Mutating a minibinder against General stress protein 26

The surface that the binder covers on General stress protein 26 combines hydrophobic and aromatic side chains, carried on strands and a helical segment, with loops rich in charged residues. The binder is a helical minibinder of 68 residues that meets this surface mainly through its second and third helices. All structures here are computed, so every effect on binding is a prediction and not a measurement.

Target sequence: MSQQDLKSQVMKIISDHKIGVLSTVENNKPHSRYMTFYHEDLTLFTPTKMDTEKTEEIKKNPYVSVLLGYEEKGQSDAYVEVFGSSSINDSQDLKMKYWDEAFNQWFQGPEDPNYVFLQIQPETVRLLNLNGEKPQELNL

Starting binder sequence: SPEREAVLRMGEALQRALESGSLSSEELRRMARPILRARLAAAEKLSKENDPEIDRAAFIVVQVLNDN

The two are predicted to dock like this:
Amino acid sequence: MSQQDLKSQVMKIISDHKIGVLSTVENNKPHSRYMTFYHEDLTLFTPTKMDTEKTEEIKKNPYVSVLLGYEEKGQSDAYVEVFGSSSINDSQDLKMKYWDEAFNQWFQGPEDPNYVFLQIQPETVRLLNLNGEKPQELNL
Amino acid sequence: SPEREAVLRMGEALQRALESGSLSSEELRRMARPILRARLAAAEKLSKENDPEIDRAAFIVVQVLNDN
């Protein structure tokens, strides 16, 4: 598959699959959970609650992976792995762009300083399980 | 689509339950699990950029299941 075709397939999967798995390294151990994701090109964003301990853990080890994709079709369902470095993005423009009234259950409005985004800058992007083919890495 | 209507209906029910404060965390998780399953199983059918109602349901489900 050409790199252009590979990127198109990757972007389709990222756009179709708003829920993915975020894996982090916390105290030298892996932790994983489902998160919701937004994207700009291949850069990923996920709303998160800021706290002093979590912020310090990200500074100690910013590397994360994200899995997006795989539908319950069971055969050649492809998925995307994004590996990269994470940082806190507290831009008011970003926070207002994605604010939803349901977030009031966890945050005190769109200006709440605890309402931030984890930004994931991609370093390695792979398409996996496309028709049982070996992983294909997207040139960044 | 029937998949979209089902996710929205279940998501709204979960949102109302969450806002009421009347259910335990375990009861809320029991409501959330079928929504996650439905969203994952029908991702292509539910795929729309800028579908804030589906995105809201997804966010609520994820927060309830992660948590906390």
């Amino acid at each position: 598959m050409s790199q252009q075709d590979l990127k198109s397939q990757v972007m389709k999967i990222i756009s179709d699959h708003k829920i993915g798995v975020l894996s982090t390294v916390e105290n030298n151990k892996p932790h994983s959970r489902y998160m919701t994701f937004y994207h700009e090109d291949l850069t990923l964003f996920t709303p998160t609650k800021m706290d002093t301990e979590k912020t310090e853990e990200i500074k100690k080890n910013p590397y994360v992976s994200v899995l997006l994709g795989y539908e319950e079709k069971g055969q050649s369902d492809a998925y995307v792995e994004v590996f990269g470095s994470s940082s806190i993005n507290d831009s008011q423009d970003l926070k207002m762009k994605y604010w939803d009234e349901a977030f009031n259950q966890w945050f005190q409005g769109p200006e709440d300083p605890n309402y931030v985004f984890l930004q994931i800058q991609p370093e390695t992007v792979r398409l996996l399980n496309l028709n049982g083919e070996k992983p294909q890495e997207l040139n960044l | 689509s029937p998949e979209r209507e089902a996710v929205l209906r279940m998501g709204e029910a979960l949102q109302r339950a969450l806002e009421s404060g009347s259910l335990s965390s375990e009861e809320l998780r029991r409501m959330a699990r079928p929504i996650l399953r439905a969203r994952l199983a029908a991702a292509e059918k539910l795929s729309k950029e800028n579908d804030p109602e589906i995105d809201r349901a997804a966010f609520i489900v994820v927060q309830v299941l992660n948590d906390n």

Each round mutates the running best, which at first is the starting design.

1. Predicted effect on affinity, K45A: detrimental. The binder's Lys45, in helix 2, has no stable contact with the target, yet the alanine variant cannot be placed on the target with confidence. The contacts do not explain the loss, and lysine stays.

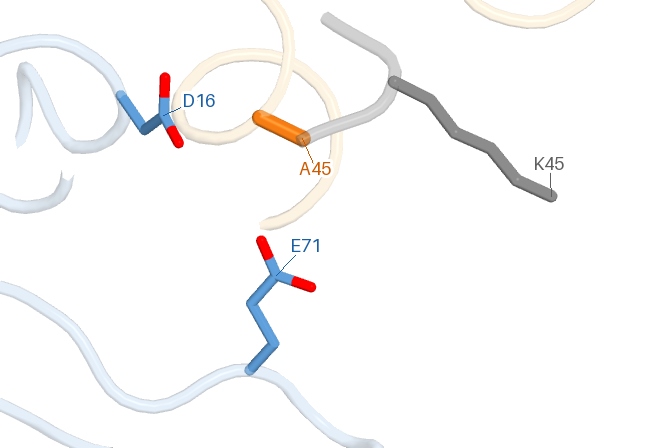
K45A, laid onto the earlier design's pose, with the old side chain gray, the new one orange, and target Asp16 and Glu71 blue. Only one of the repeated predictions is pictured each time, with dashes for its possible hydrogen bonds; the text goes by what most predictions agree on, which may be fewer bonds.

2. The E44P variant is set against the running best, and its modelled binding is about the same. Glu44, in binder helix 2, forms a salt bridge with target Lys12 but lies near the target's like-charged Asp16 and Glu71. Proline rests against Glu71, giving up the bridge and a backbone hydrogen bond. Lost attraction and relieved repulsion may roughly cancel. Glutamate is retained.

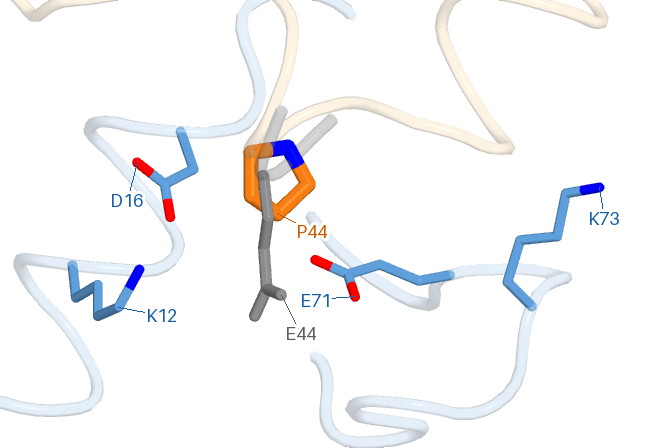
E44P beside target Lys12, Asp16, Glu71 and Lys73.

3. S47D/N66H is expected to weaken binding greatly. The binder's loop residue Ser47 hydrogen-bonds to target Asp16, while its Asn66, in helix 3, lies against target Arg33 and hydrogen-bonds to the backbone of target Tyr34. The variant has no reliable bound arrangement. Aspartate could repel Asp16, and histidine could spoil the backbone bond, but their effects cannot be separated. Both are dropped.

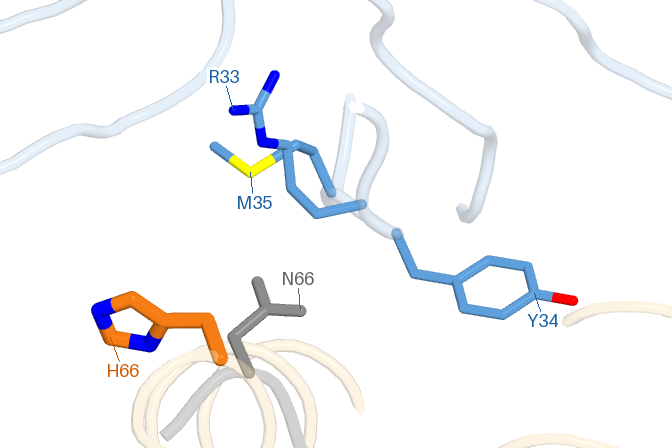
N66H, laid onto the earlier design's pose, near target Arg33, Tyr34 and Met35.

4. Predicted effect on affinity, R39F: strongly beneficial. Arg39, in binder helix 2, hydrogen-bonds to the backbone of target Asp16 and touches target Ile19. Phenylalanine gives up that bond and lies against both Lys18 and Ile19 of the target, while binder Asp55 gains contact with target Tyr38. A neutral ring probably suits the isoleucine and the lysine's hydrocarbon stem better than another positive charge does. R39F becomes the running best.

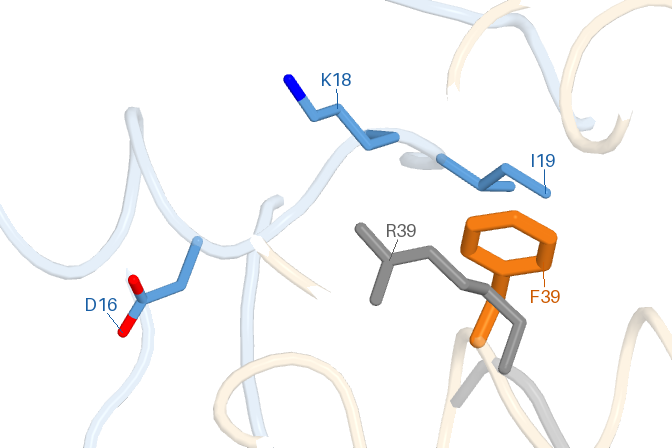
R39F with target Asp16, Lys18 and Ile19.

5. Compared with the running best, E44F is essentially indistinguishable in predicted binding. Binder Glu44 now pairs with target Lys12 and Lys73, still beside acidic neighbors. Phenylalanine trades these charge interactions for packing against target Glu71 and Gly74, and keeps the backbone bond to Glu71. Again the exchange appears even, and it is not adopted.

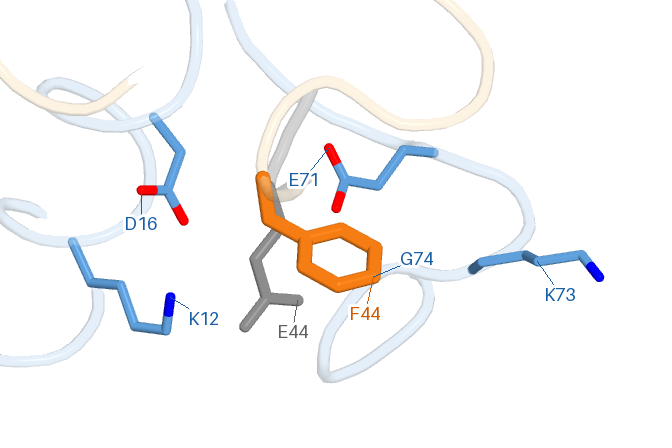
E44F among target Lys12, Asp16, Glu71, Lys73 and Gly74.

6. R56Q is expected to weaken binding sharply. Arg56, in binder helix 3, lies against target Asp100 and Ala102 and forms a salt bridge with the aspartate. Glutamine touches both residues but offers a neutral hydrogen bond in place of the bridge, which suggests that the charge matters. Arginine stays.

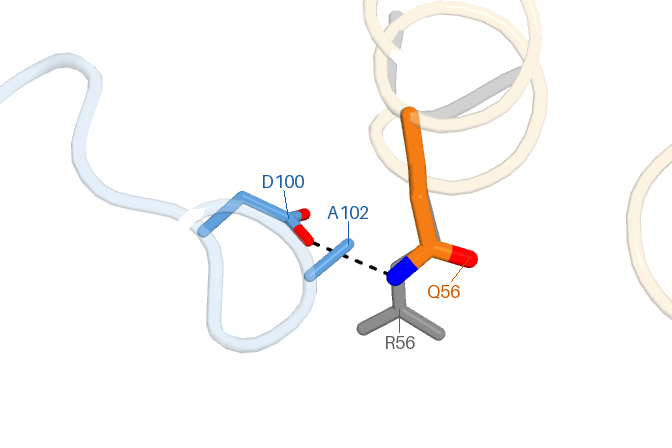
R56Q facing target Asp100 and Ala102.

7. Predicted effect on affinity, L40F/N68F: strongly detrimental. At position 40 of binder helix 2, phenylalanine keeps leucine's contact with target Tyr34 and adds a hydrogen bond between its backbone and that of target Glu72. However, binder Leu36 loses Tyr34. The binder's terminal residue 68 makes no lasting contact in either form. Crowding near Tyr34 is plausible, but neither mutation is isolated, and neither is kept.

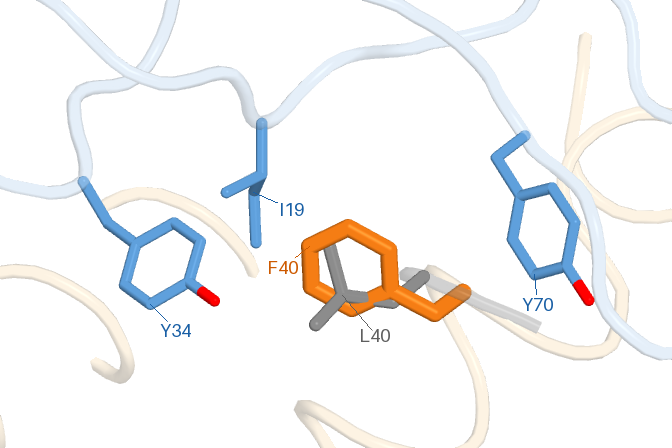
L40F near target Ile19, Tyr34 and Tyr70.

8. The N50D variant roughly matches the running best in computed binding. Neither asparagine nor aspartate at this binder loop position engages the target consistently. A new contact between binder Glu49 and target His39 brings no evident advantage, and asparagine remains.

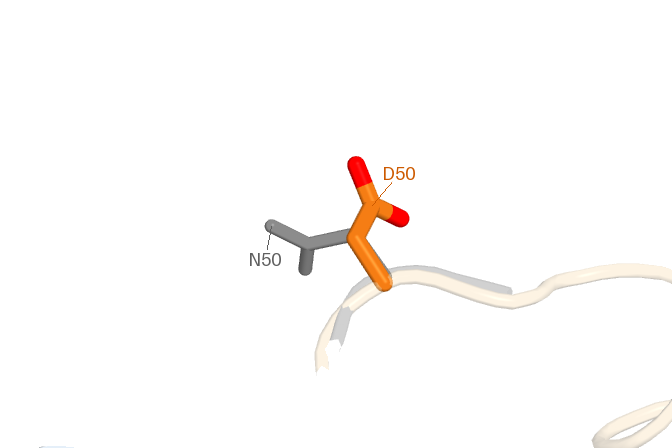
N50D, with no target residue close enough to be drawn.

9. Q63L is expected to reduce binding greatly. Gln63, in binder helix 3, rests on target Trp106, and so does leucine. Binder Asp55 loses its contact with target Tyr38, but the contacts offer no clear reason for so large an effect. A more hydrophobic side chain is not automatically a better partner for an aromatic ring. Glutamine is retained.

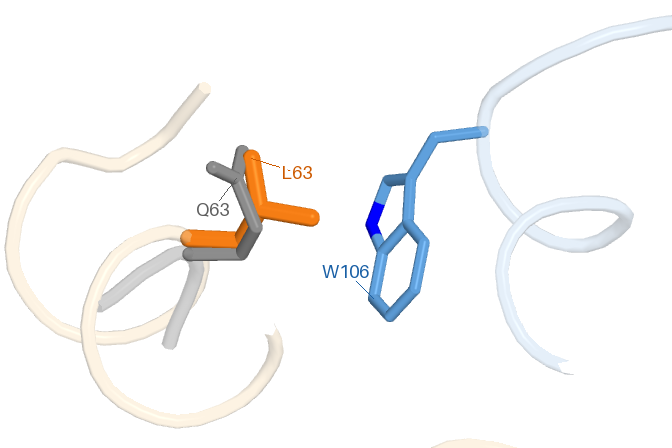
Q63L against target Trp106.

10. Predicted effect on affinity, F39W/E44L: strongly detrimental. In binder helix 2, tryptophan touches target Lys18 and Ile19 as phenylalanine does. Leucine lies against target Asp16 and Glu71 but forfeits glutamate's salt bridges. Since position 44 tolerates other uncharged residues, suspicion falls on the bulkier ring at 39, although this pair cannot prove it. Both mutations are discarded.

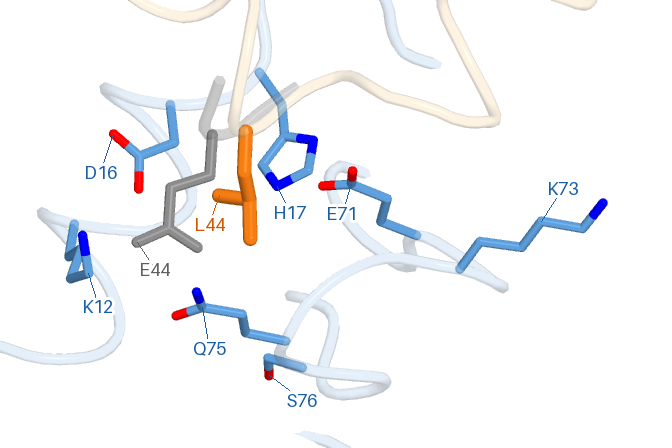
E44L with nearby target residues, including Lys12, Asp16, Glu71 and Lys73.

11. Set against the running best, A42K shows much the same modelled binding. Ala42, in binder helix 2, only grazes target Glu71, and lysine finds no stable partner despite that nearby negative charge. Binder Ala43 also loses its backbone bond to Glu71, without apparent cost. Alanine stays.

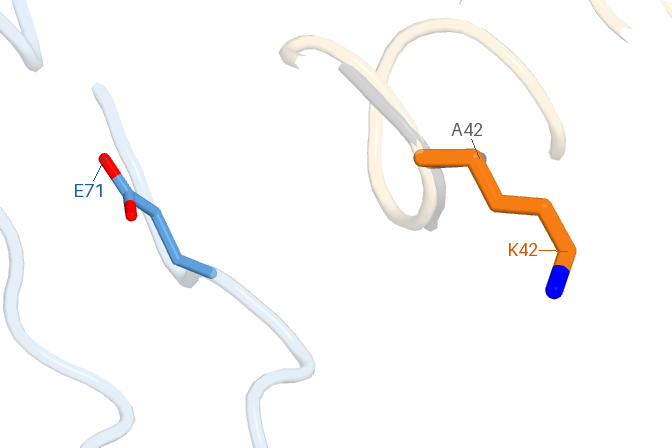
A42K near target Glu71.

12. D55L/R56Y is expected to weaken binding severely. In binder helix 3, Asp55 pairs with target Lys18, and Arg56 with target Asp100. Leucine still touches the target's Lys18 and Tyr38, and tyrosine reaches its Asp100, Ala102 and Phe103, but the salt bridges are gone. Packing seems a poor substitute for charge pairing here, though each mutation's share is unknown. Neither is carried forward.

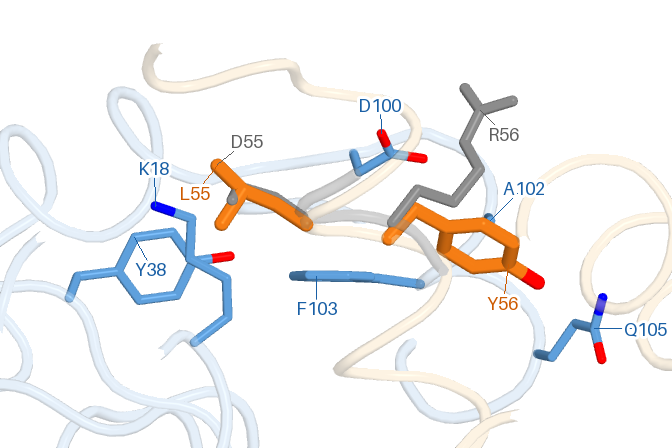
D55L/R56Y with target Lys18, Tyr38, Asp100, Ala102, Phe103 and Gln105.

13. Predicted effect on affinity, L36W: detrimental. Leu36, in binder helix 2, sits against target Ile19 and Tyr34. Tryptophan keeps these partners, but the binder's Leu40 and Val62 both lose Tyr34, and Val62 also loses target Met35. The large ring may hold its neighbors away from the strand surface. Leucine is kept.

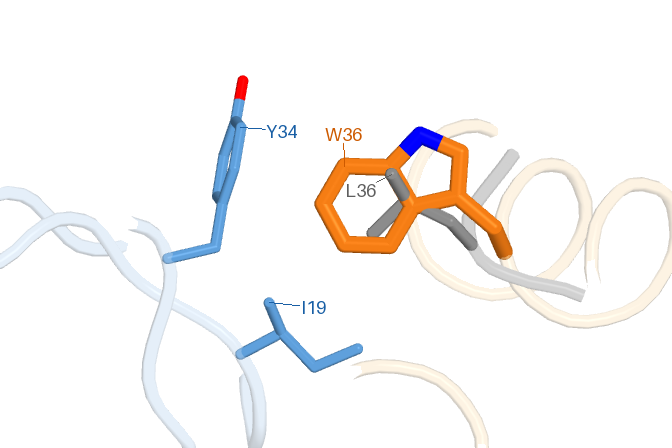
L36W against target Ile19 and Tyr34.

14. The A58H variant is far inferior to the running best in predicted binding. Ala58, in binder helix 3, places its methyl group against target Ile19. With histidine, the binder's position on the target becomes uncertain, so a lack of room is only a likely explanation. Alanine remains.

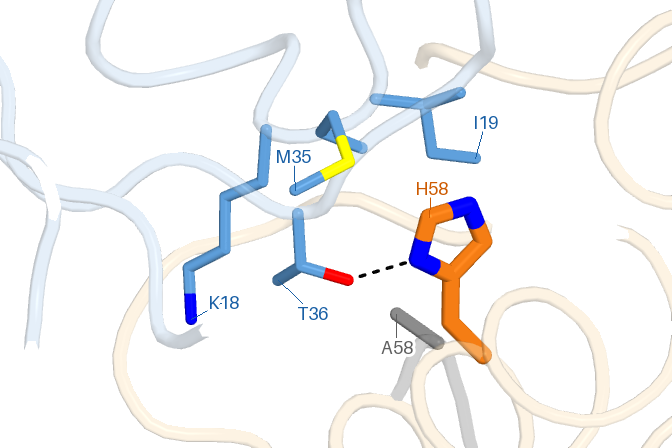
A58H near target Lys18, Ile19, Met35 and Thr36.

15. R56Y alone is expected to weaken binding greatly. The binder's tyrosine lies against target Ala102 and Phe103 but loses arginine's salt bridge to target Asp100. As with glutamine, binder Asp55 also loses target Tyr38. Both neutral replacements thus point to a need for positive charge opposite Asp100, and arginine stays.

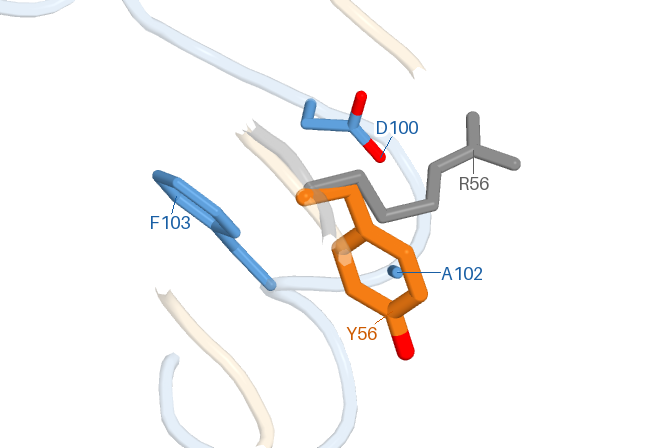
R56Y facing target Asp100, Ala102 and Phe103.

16. Effect on affinity, A42S: little or none expected. The binder's serine brushes target Glu71, as alanine does, and also target Lys73, whose backbone now hydrogen-bonds to that of binder Ala41. Together with the lysine result, this suggests a peripheral position. The running best is unchanged.

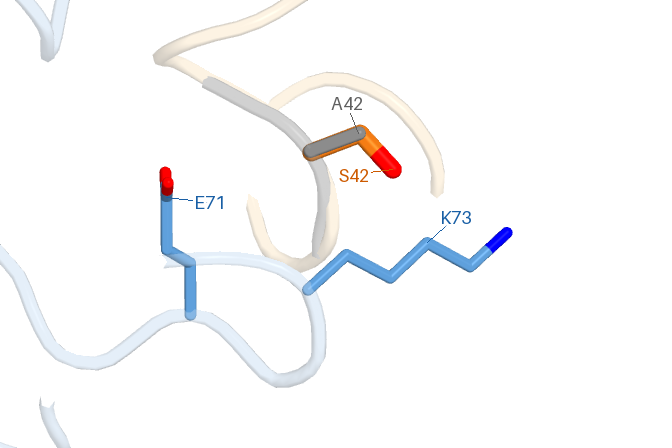
A42S beside target Glu71 and Lys73.

17. The A41R/K48D variant is set against the running best, and its predicted binding is superior. Ala41, in binder helix 2, scarcely reaches target Glu71 and Glu72, whereas arginine forms a salt bridge with Glu72. Binder loop residue 48 keeps its backbone hydrogen bond to target Lys18, and a negative charge may be more welcome near that lysine. Either mutation could contribute, and both are carried forward.

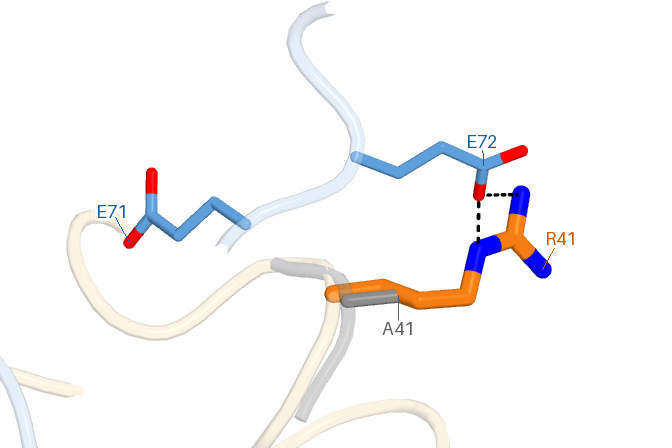
A41R with target Glu71 and Glu72.

The best design overall is R39F/A41R/K48D. It is predicted to bind far better than the starting design, and its interface is modelled with confidence.

Final binder sequence: SPEREAVLRMGEALQRALESGSLSSEELRRMARPILRAFLRAAEKLSDENDPEIDRAAFIVVQVLNDN

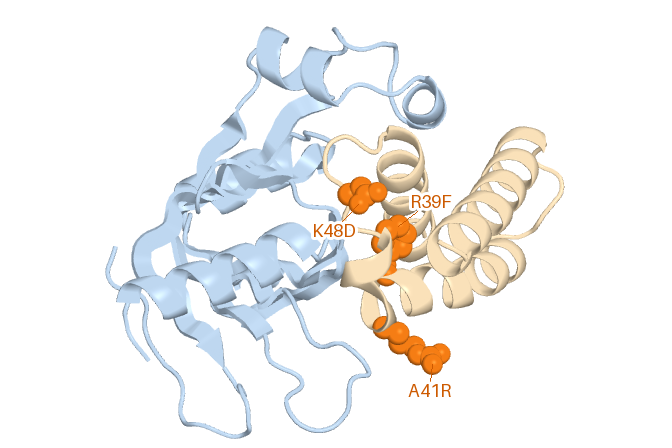
The final complex, with the target pale blue, the binder pale orange, and side chains that differ from the start as orange spheres.

Against this target, the predictions favor a closely fitted hydrophobic center bordered by complementary charges. The binder's Leu36, Phe39, Leu40, Ala58 and Val62 cover the strand surface around target Ile19 and Tyr34. Phenylalanine at 39 gives the clearest gain, while 36 favors leucine over tryptophan and 58 appears to need a small side chain. The binder's Leu18, Phe59, Ile60 and Gln63 cover target Trp106. Only Gln63 is varied among them, and it is preferred to leucine.

Around this center, the predictions favor binder Arg56 opposite target Asp100 and, as a pair, binder Arg41 and Asp48 near target Glu72 and Lys18. The binder's Ser47, Asp55 and Asn66 make polar contacts that seem worth preserving, although each is changed only alongside another mutation. Binder positions 42, 44 and 50 accept the single substitutions tried without benefit, whereas Lys45 is preferred to alanine despite having no stable partner. The predictions chiefly argue against adding bulk to already fitted positions around target Ile19 and Tyr34, and against trading the salt bridge with target Asp100 for neutral contacts.